# A minibinder against Galbibacter thiamine monophosphate synthase

A tryptophan on a helix of Galbibacter thiamine monophosphate synthase lay in the middle of the site addressed by this 64-residue minibinder, with a phenylalanine on either side and polar loops at the rim. All structures and binding effects described here were computed, and only experiments could confirm them.

Target sequence: MFLLITAQNNVEDETRILEQATAFDNCFIHVRKPDFTLEQMQQWLNQFSNRTIQKMVLHQHHHLCADFPLKGIHFKESEKNNVGKVERPSELTISAAFHDPFQACWQSRYNYAVLSPVFDSISKTHLKGKSFQIRNSFNPIIALGGITTKNMKVACDLGYNGIAVLGSVWLSNEPLRAFKDIVKTYQKVYG

Starting binder: MSQFPPDPSLTRKEDLERLEFQAEGILDHIKRVKASGKLTKEDAAKLKRFMGMAIEYIETIEKK

A model of the two together, with the target as the first chain:
């Protein structure tokens, strides 16, 4: 599983890159726009086809899963008690963020966990990676934090079931090229 | 070897919170199996593995 988290800042080609991301069966889009109002999120989602939306996992405004054919919803670590409070389709994928590998491995409530930081953060430079080895988990563990083409094999060898990228794409001078290089590496390492 | 080896820096309270979290994870998985109405070989093996690891964790904190 390969996750592309949406840009924190405005990126000119974001929509085009997100549509290209959906061409890969194992790639899903984590829509994280913490400053969007409900109306801004609706307008943003309306620019995509249903085929593209079906690969999207929404971090904010979870109740929009009633209005859009989303792949899933995602909970930040502080929201762990909110899972039962969202009325949703039974097939909706549910994921959550974790910073404690013990909790990520022992939880069985979410379909997958995103564990961070694995490597030093590109976008949050004060966050140091833990490089924890995963041997046993109830559900898949996705590595987030400093993932690049150079360290993805290390994440795989540490036992992570997939990777998530943010800064290695959006902080690049050429985000589309950076994304394509990451996909190529992902296919070699996980493929 | 245990995936989470003994950590002498954890307090008794922290060790018991971990044990509680393990119990919740096992219980939540059992609830999913119960709702499906079927205990697959994969589910049975996973439950045995995680219950065994929880027993190992109890043994670890007993020695503190």
């Amino acid at each position: 599983m390969f996750l592309l988290i949406t840009a924190q800042n405005n990126v000119e080609d974001e929509t085009r890159i997100l549509e290209q991301a959906t061409a890969f069966d194992n790639c899903f889009i984590h829509v994280r726009k913490p400053d969007f109002t409900l109306e801004q999120m609706q307008q943003w989602l309306n620019q995509f086809s249903n085929r593209t939306i079906q690969k999207m996992v929404l971090h904010q405004h979870h109740h929009l899963c009633a209005d859009f054919p989303l792949k899933g919803i995602h909970f930040k670590e502080s929201e762990k008690n909110n899972v039962g409070k969202v009325e949703r389709p039974s097939e909706l994928t549910i994921s959550a963020a974790f910073h404690d590998p013990f909790q990520a491995c022992w939880q069985s409530r979410y379909n997958y966990a995103v564990l961070s930081p694995v490597f030093d953060s590109i976008s949050k430079t004060h966050l140091k990676g833990k490089s924890f080895q995963i041997r046993n988990s109830f559900n898949p563990i996705i590595a987030l934090g400093g993932i690049t083409t150079k360290n993805m094999k290390v994440a795989c060898d540490l036992g992570y079931n997939g990777i998530a990228v943010l800064g290695s794409v959006w902080l690049s001078n050429e985000p589309l090229r950076a994304f394509k290089d990451i996909v190529k590496t992902y296919q070699k390492v996980y493929g | 070897m245990s995936q989470f080896p003994p950590d002498p820096s954890l307090t008794r309270k922290e060790d018991l919170e971990r044990l509680e979290f393990q119990a919740e994870g096992i219980l939540d998985h059992i609830k999913r199996v119960k709702a499906s109405g079927k205990l697959t070989k994969e589910d049975a093996a996973k439950l045995k593995r995680f219950m065994g690891m929880a027993i190992e964790y109890i043994e670890t904190i007993e020695k503190k």

Residues numbered 100 or above belong to the target, and lower numbers to the binder. The binder faced the tryptophan, W106, with an N-terminal loop and two helices. Each mutant was built on the running best and compared with it.

## Helix 2 and the binder's N-terminus

The first mutant combined M1W, K46R and A54F. M1 had hydrogen-bonded to R135 through its backbone, K46 had rested on F138 and bonded to its backbone, and A54 had grazed W106. The combination was predicted to be harmful. W1 kept the backbone bond and F54 still only grazed W106, while R46 lost the bond to F138. The extra bulk apparently added little, though no single swap could be blamed.

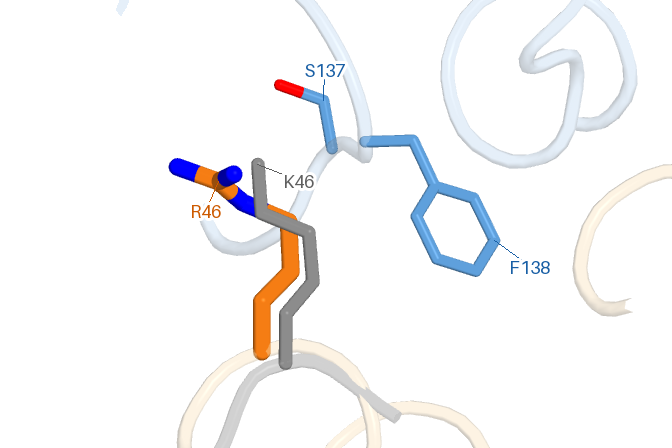
K46R beside target S137 and F138, with the old side chain gray, the new one orange and target residues blue. In every panel, a dashed line is a polar contact in that particular model; only those that persist from model to model count as bonds in the text.

M53F replaced a helix 2 methionine that lay against W106 and N136. This mutant was superior by the score and became the running best. F53 had the same partners, and elsewhere F21 reached F102 as several hydrogen bonds rearranged. A rigid aromatic ring probably fitted against the tryptophan better than a flexible chain did.

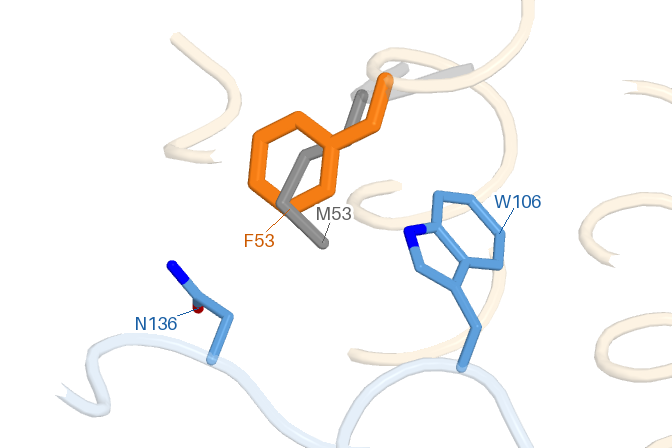
M53F with target W106 and N136.

F53Q put an amide in place of that ring between W106 and N136. The mutant was predicted to bind more weakly. Q53 still touched W106 but no longer N136, consistent with a preference for a broad, nonpolar side chain here.

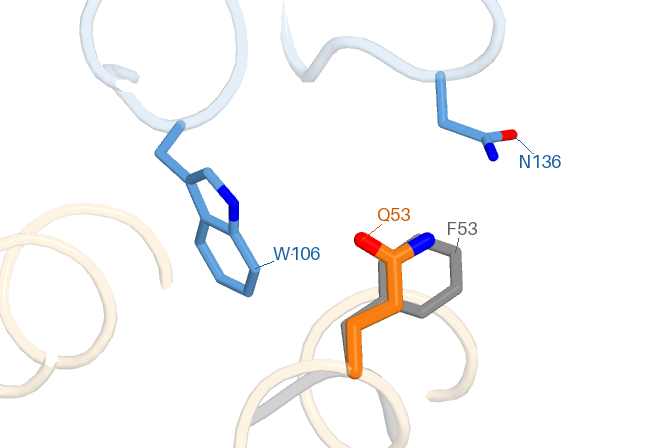
F53Q with target W106 and N136.

## The surfaces around W106

F4W, R18W and F50I were made together. F4 had sat against P101, F102 and C105, and R18 had touched F102 and formed a salt bridge with D100. F50 had spanned W106, N136, S137 and F138. The mutant was far inferior by the score, and no reliable bound arrangement emerged. Crowding by the tryptophans, the missing charge or the loss of the F50 ring could each have contributed.

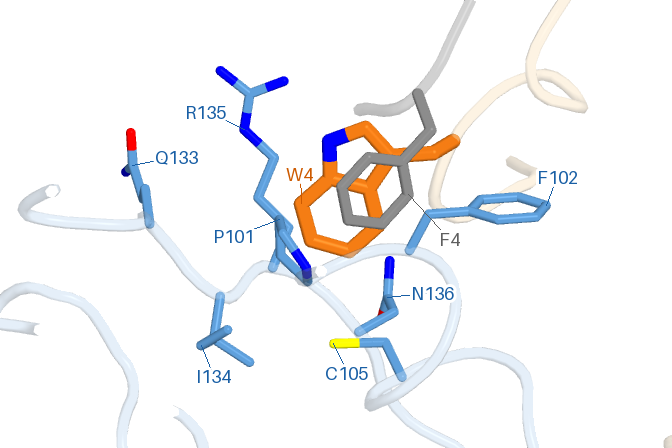
F4W among target P101, F102, C105 and residues Q133 to N136.

I26Y, D28E and R32T all altered helix 1. I26 had contacted W106 and F138, D28 had touched S108 and paired with R109, and R32 had hydrogen-bonded to N139 and the S108 backbone. Much weaker binding was predicted. Neither Y26 nor T32 held a stable contact, and E28 only brushed S108 and R109. Threonine was probably too short to replace arginine, but its effect was not separated from the others.

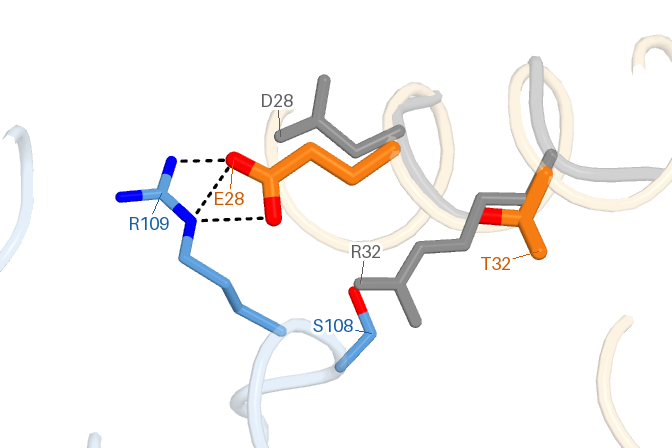
R32T and D28E near target S108 and R109, with the old binder superimposed on the new pose.

F50A removed the ring that linked W106 with N136, S137 and F138. This swap alone was predicted to be very harmful. A50 remained near W106 and F138 but lost N136 and S137, and I26 parted from W106. New contacts from F4 to W106 and Y57 to F102 did not compensate, suggesting that F50 filled a central space and supported its neighbours.

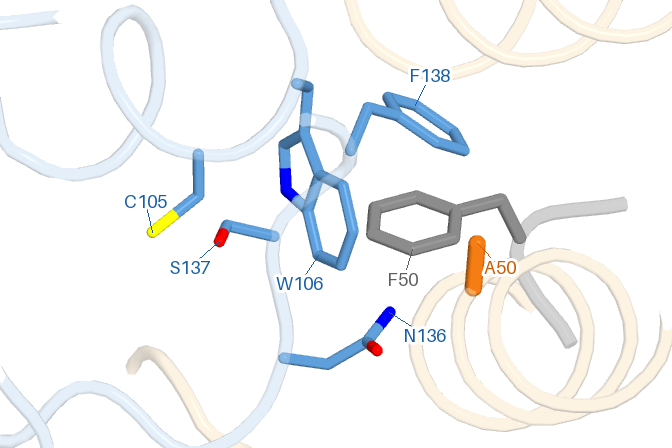
F50A with target C105, W106, N136, S137 and F138.

I26V shortened the side chain touching W106 and F138 by one carbon. The swap was predicted to be harmless but brought no clear gain, so I26 was retained. V26 kept F138 and lost W106, and a hydrogen bond to S108 passed from H29 to the G25 backbone. The contact between I26 and W106 therefore seemed dispensable.

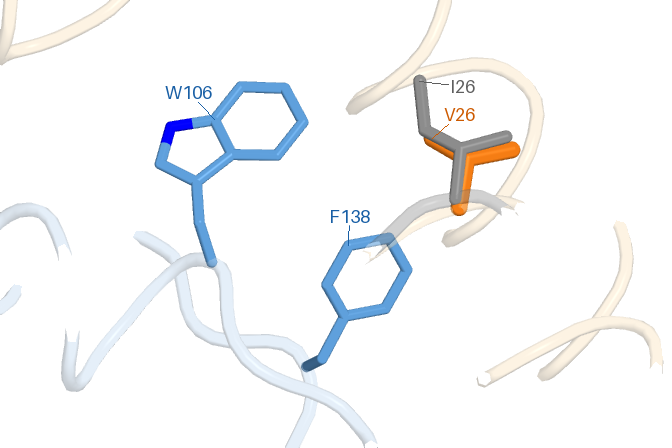
I26V with target W106 and F138.

## The polar rim and the N-terminal loop

Q3D, Q22R and R49K came as a set. Q3 had lain along I134 and R135, bonding to the backbone of Q133, R135 and N136. Q22 had contacted F102 and W106, and R49 had leaned on N136. The mutant was predicted to bind more tightly, and all three swaps joined M53F in the running best. D3 made no lasting contact, R22 kept both aromatic partners, K49 hydrogen-bonded to N136, and F4 gained W106. Arginine can lie favorably on aromatic faces, which may have helped, but no swap could be credited individually.

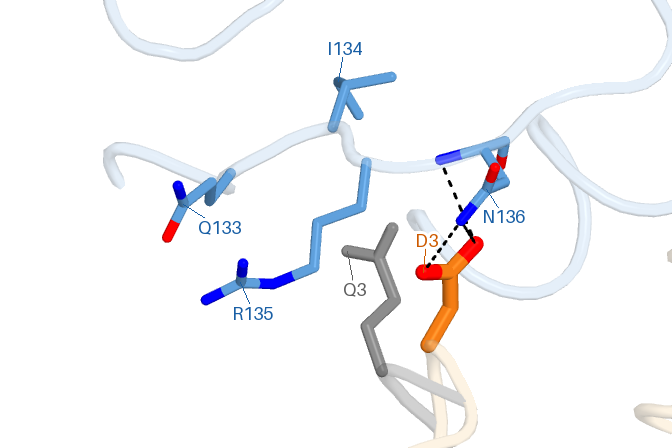
Q3D beside target Q133, I134, R135 and N136.

Another mutant carried R18K, R32L and F50S. R18 had engaged D100 and F102, R32 had hydrogen-bonded to S108 and N139, and F50 had covered W106 and N136 through F138. Together the swaps were predicted to be severely harmful, and the binder could not be placed with confidence. Given F50A, losing the ring was a plausible cause, although leucine also could not supply the side-chain hydrogen bonds of R32.

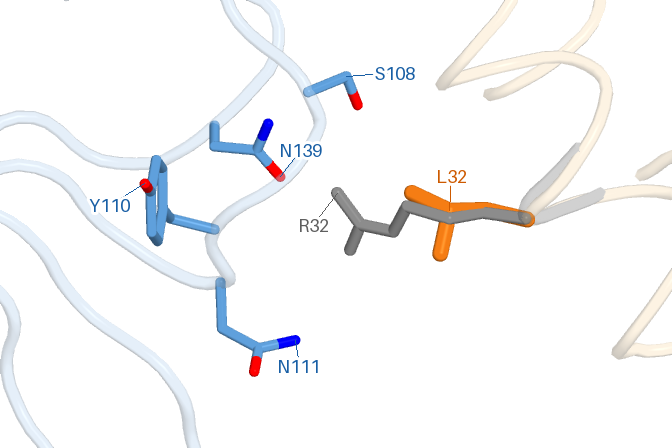
R32L near target S108, Y110, N111 and N139, with the mutant superimposed on the earlier design's pose.

D3Y, F4L and L47F replaced the unengaged D3, the F4 ring lying on P101, F102, C105 and W106, and a leucine that skimmed F138. By the score, this mutant was greatly inferior. Y3 lay against R135 and N136 and bonded to their backbone, but L4 retained only F102 and F47 found no stable partner. I26 also lost F138, and H29 lost S108. The gains at position 3 apparently could not offset these losses.

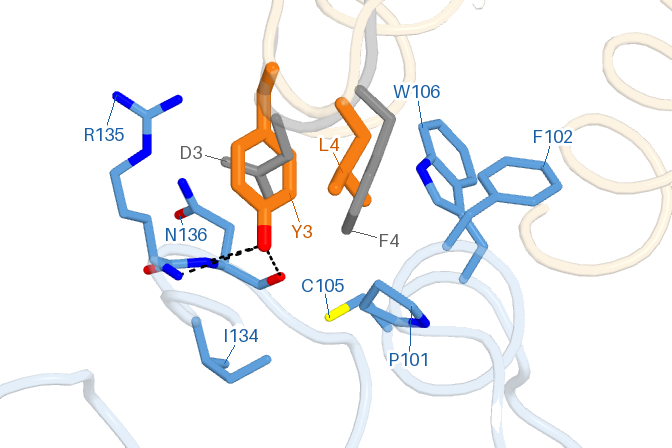
F4L and D3Y with target P101, F102, C105, W106 and residues I134 to N136.

## The target helix and its neighbouring loops

F21A took a helix 1 ring off F102, Q103, W106 and Q107. The prediction was for weaker binding. A21 reached only F102, presumably because a methyl group could not cover that stretch of the target helix.

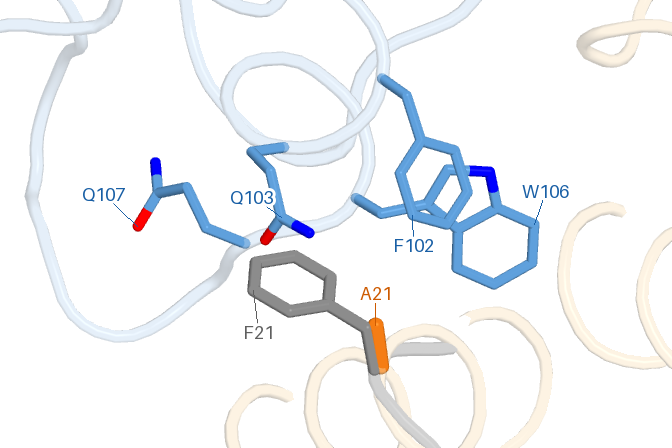
F21A with target F102, Q103, W106 and Q107.

D3N, F4A and I26F were then combined. D3 had lacked a regular partner, F4 had covered P101, F102, C105 and W106, and I26 had touched W106 and F138. This mutant was predicted to bind far more weakly. N3 met C105 and N136 and bonded to the latter's backbone, yet A4 kept only F102 and F26 scarcely reached F138. As with D3Y, new contacts at position 3 accompanied reduced hydrophobic coverage, the likelier source of the decline.

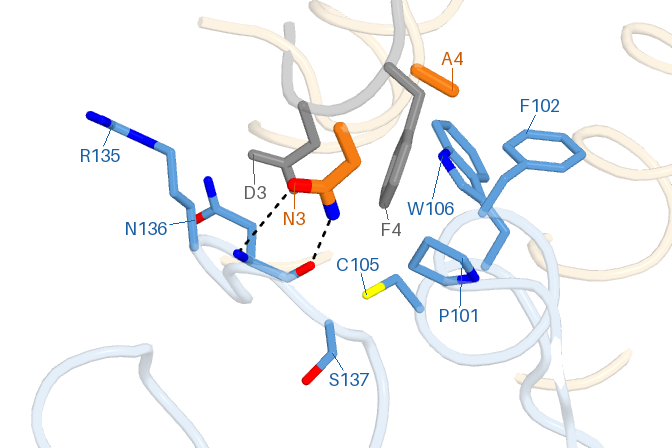
D3N and F4A with target P101, F102, C105, W106 and residues R135 to S137.

R22Y, L47I and F53Y changed the arginine on F102 and W106, the leucine at the edge of F138, and the ring on W106 and N136. The result was markedly inferior by the score, with no dependable model of the complex. A tyrosine might have crowded the interface or buried an unpaired hydroxyl, but there were no contacts from which to judge.

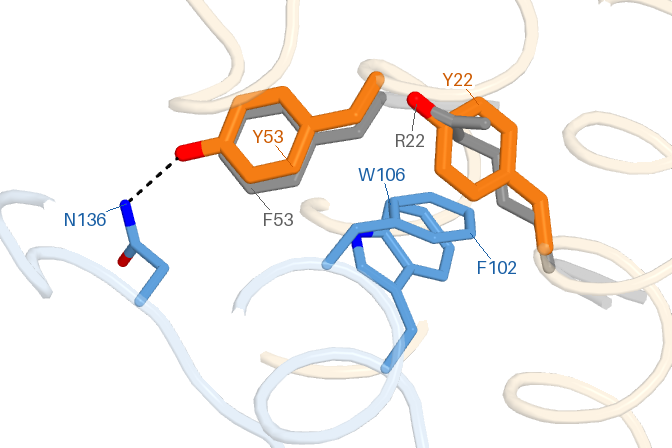
F53Y and R22Y with target F102, W106 and N136.

F21L exchanged the ring on F102, Q103, W106 and Q107 for a branched aliphatic group. It was predicted to be strongly harmful. L21 touched only F102, while I26 lost F138 and H29 lost S108. Hydrophobicity alone thus appeared insufficient. The wider disturbance may explain why leucine fared worse than alanine, perhaps because its branching displaced helix 1.

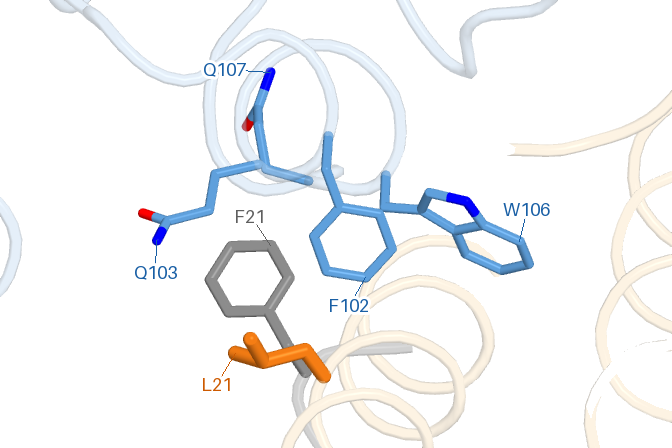
F21L with target F102, Q103, W106 and Q107.

R22F placed a ring where arginine had lain against F102 and W106. Predicted binding was much weaker. F22 kept both partners, but F4 lost P101, F21 lost F102 and I26 lost F138. Since glutamine and arginine had both been accommodated, this position seemed to need a flexible polar chain that let its neighbours settle.

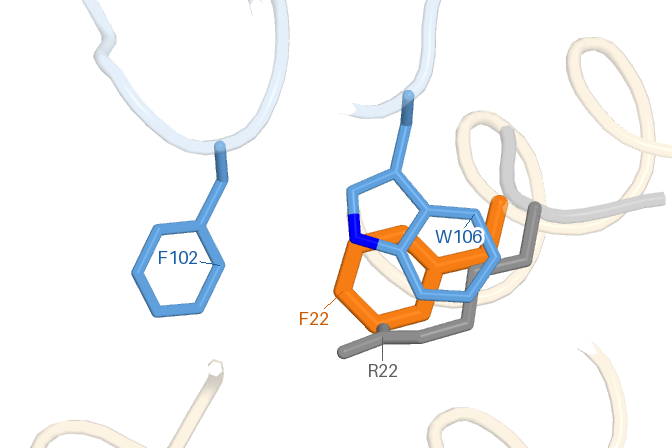
R22F with target F102 and W106.

## The complete interface

The best design overall carried Q3D, Q22R, R49K and M53F. It was superior to the starting binder by the score, and its interface was predicted with confidence.

Final binder: MSDFPPDPSLTRKEDLERLEFRAEGILDHIKRVKASGKLTKEDAAKLKKFMGFAIEYIETIEKK

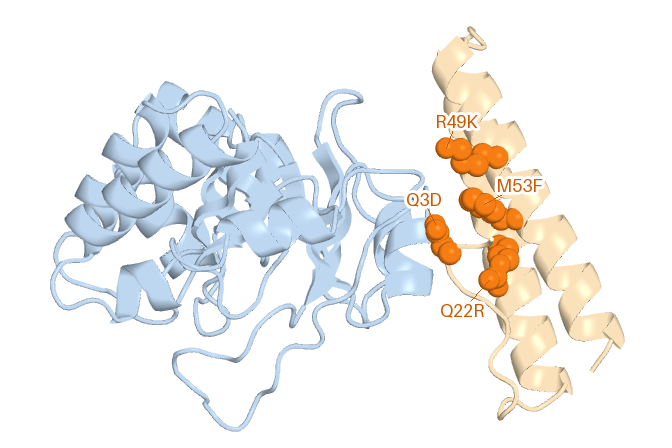
The final complex, with the target pale blue, the binder pale orange and side chains that differ from the start as orange spheres.

The predictions favored phenylalanines around the target's W106. Single swaps supported this at binder position 50, reaching to F138, at position 21, along the target helix, and at position 53, beside N136. F4, on P101, F102 and C105, probably belonged with them, although it was only changed in combinations. Position 22 suited a flexible polar residue such as arginine, and position 26 accepted isoleucine or valine.

At the rim, the favored design placed R18 against D100, D28 beside R109, H29 on S108, R32 between S108 and N139, K46 at the F138 backbone and K49 at N136. None of these was tested alone. The predictions argued against shrinking the phenylalanines, against adding aromatic bulk at position 22 and probably 26, and against trading hydrophobic coverage for extra hydrogen bonds from position 3.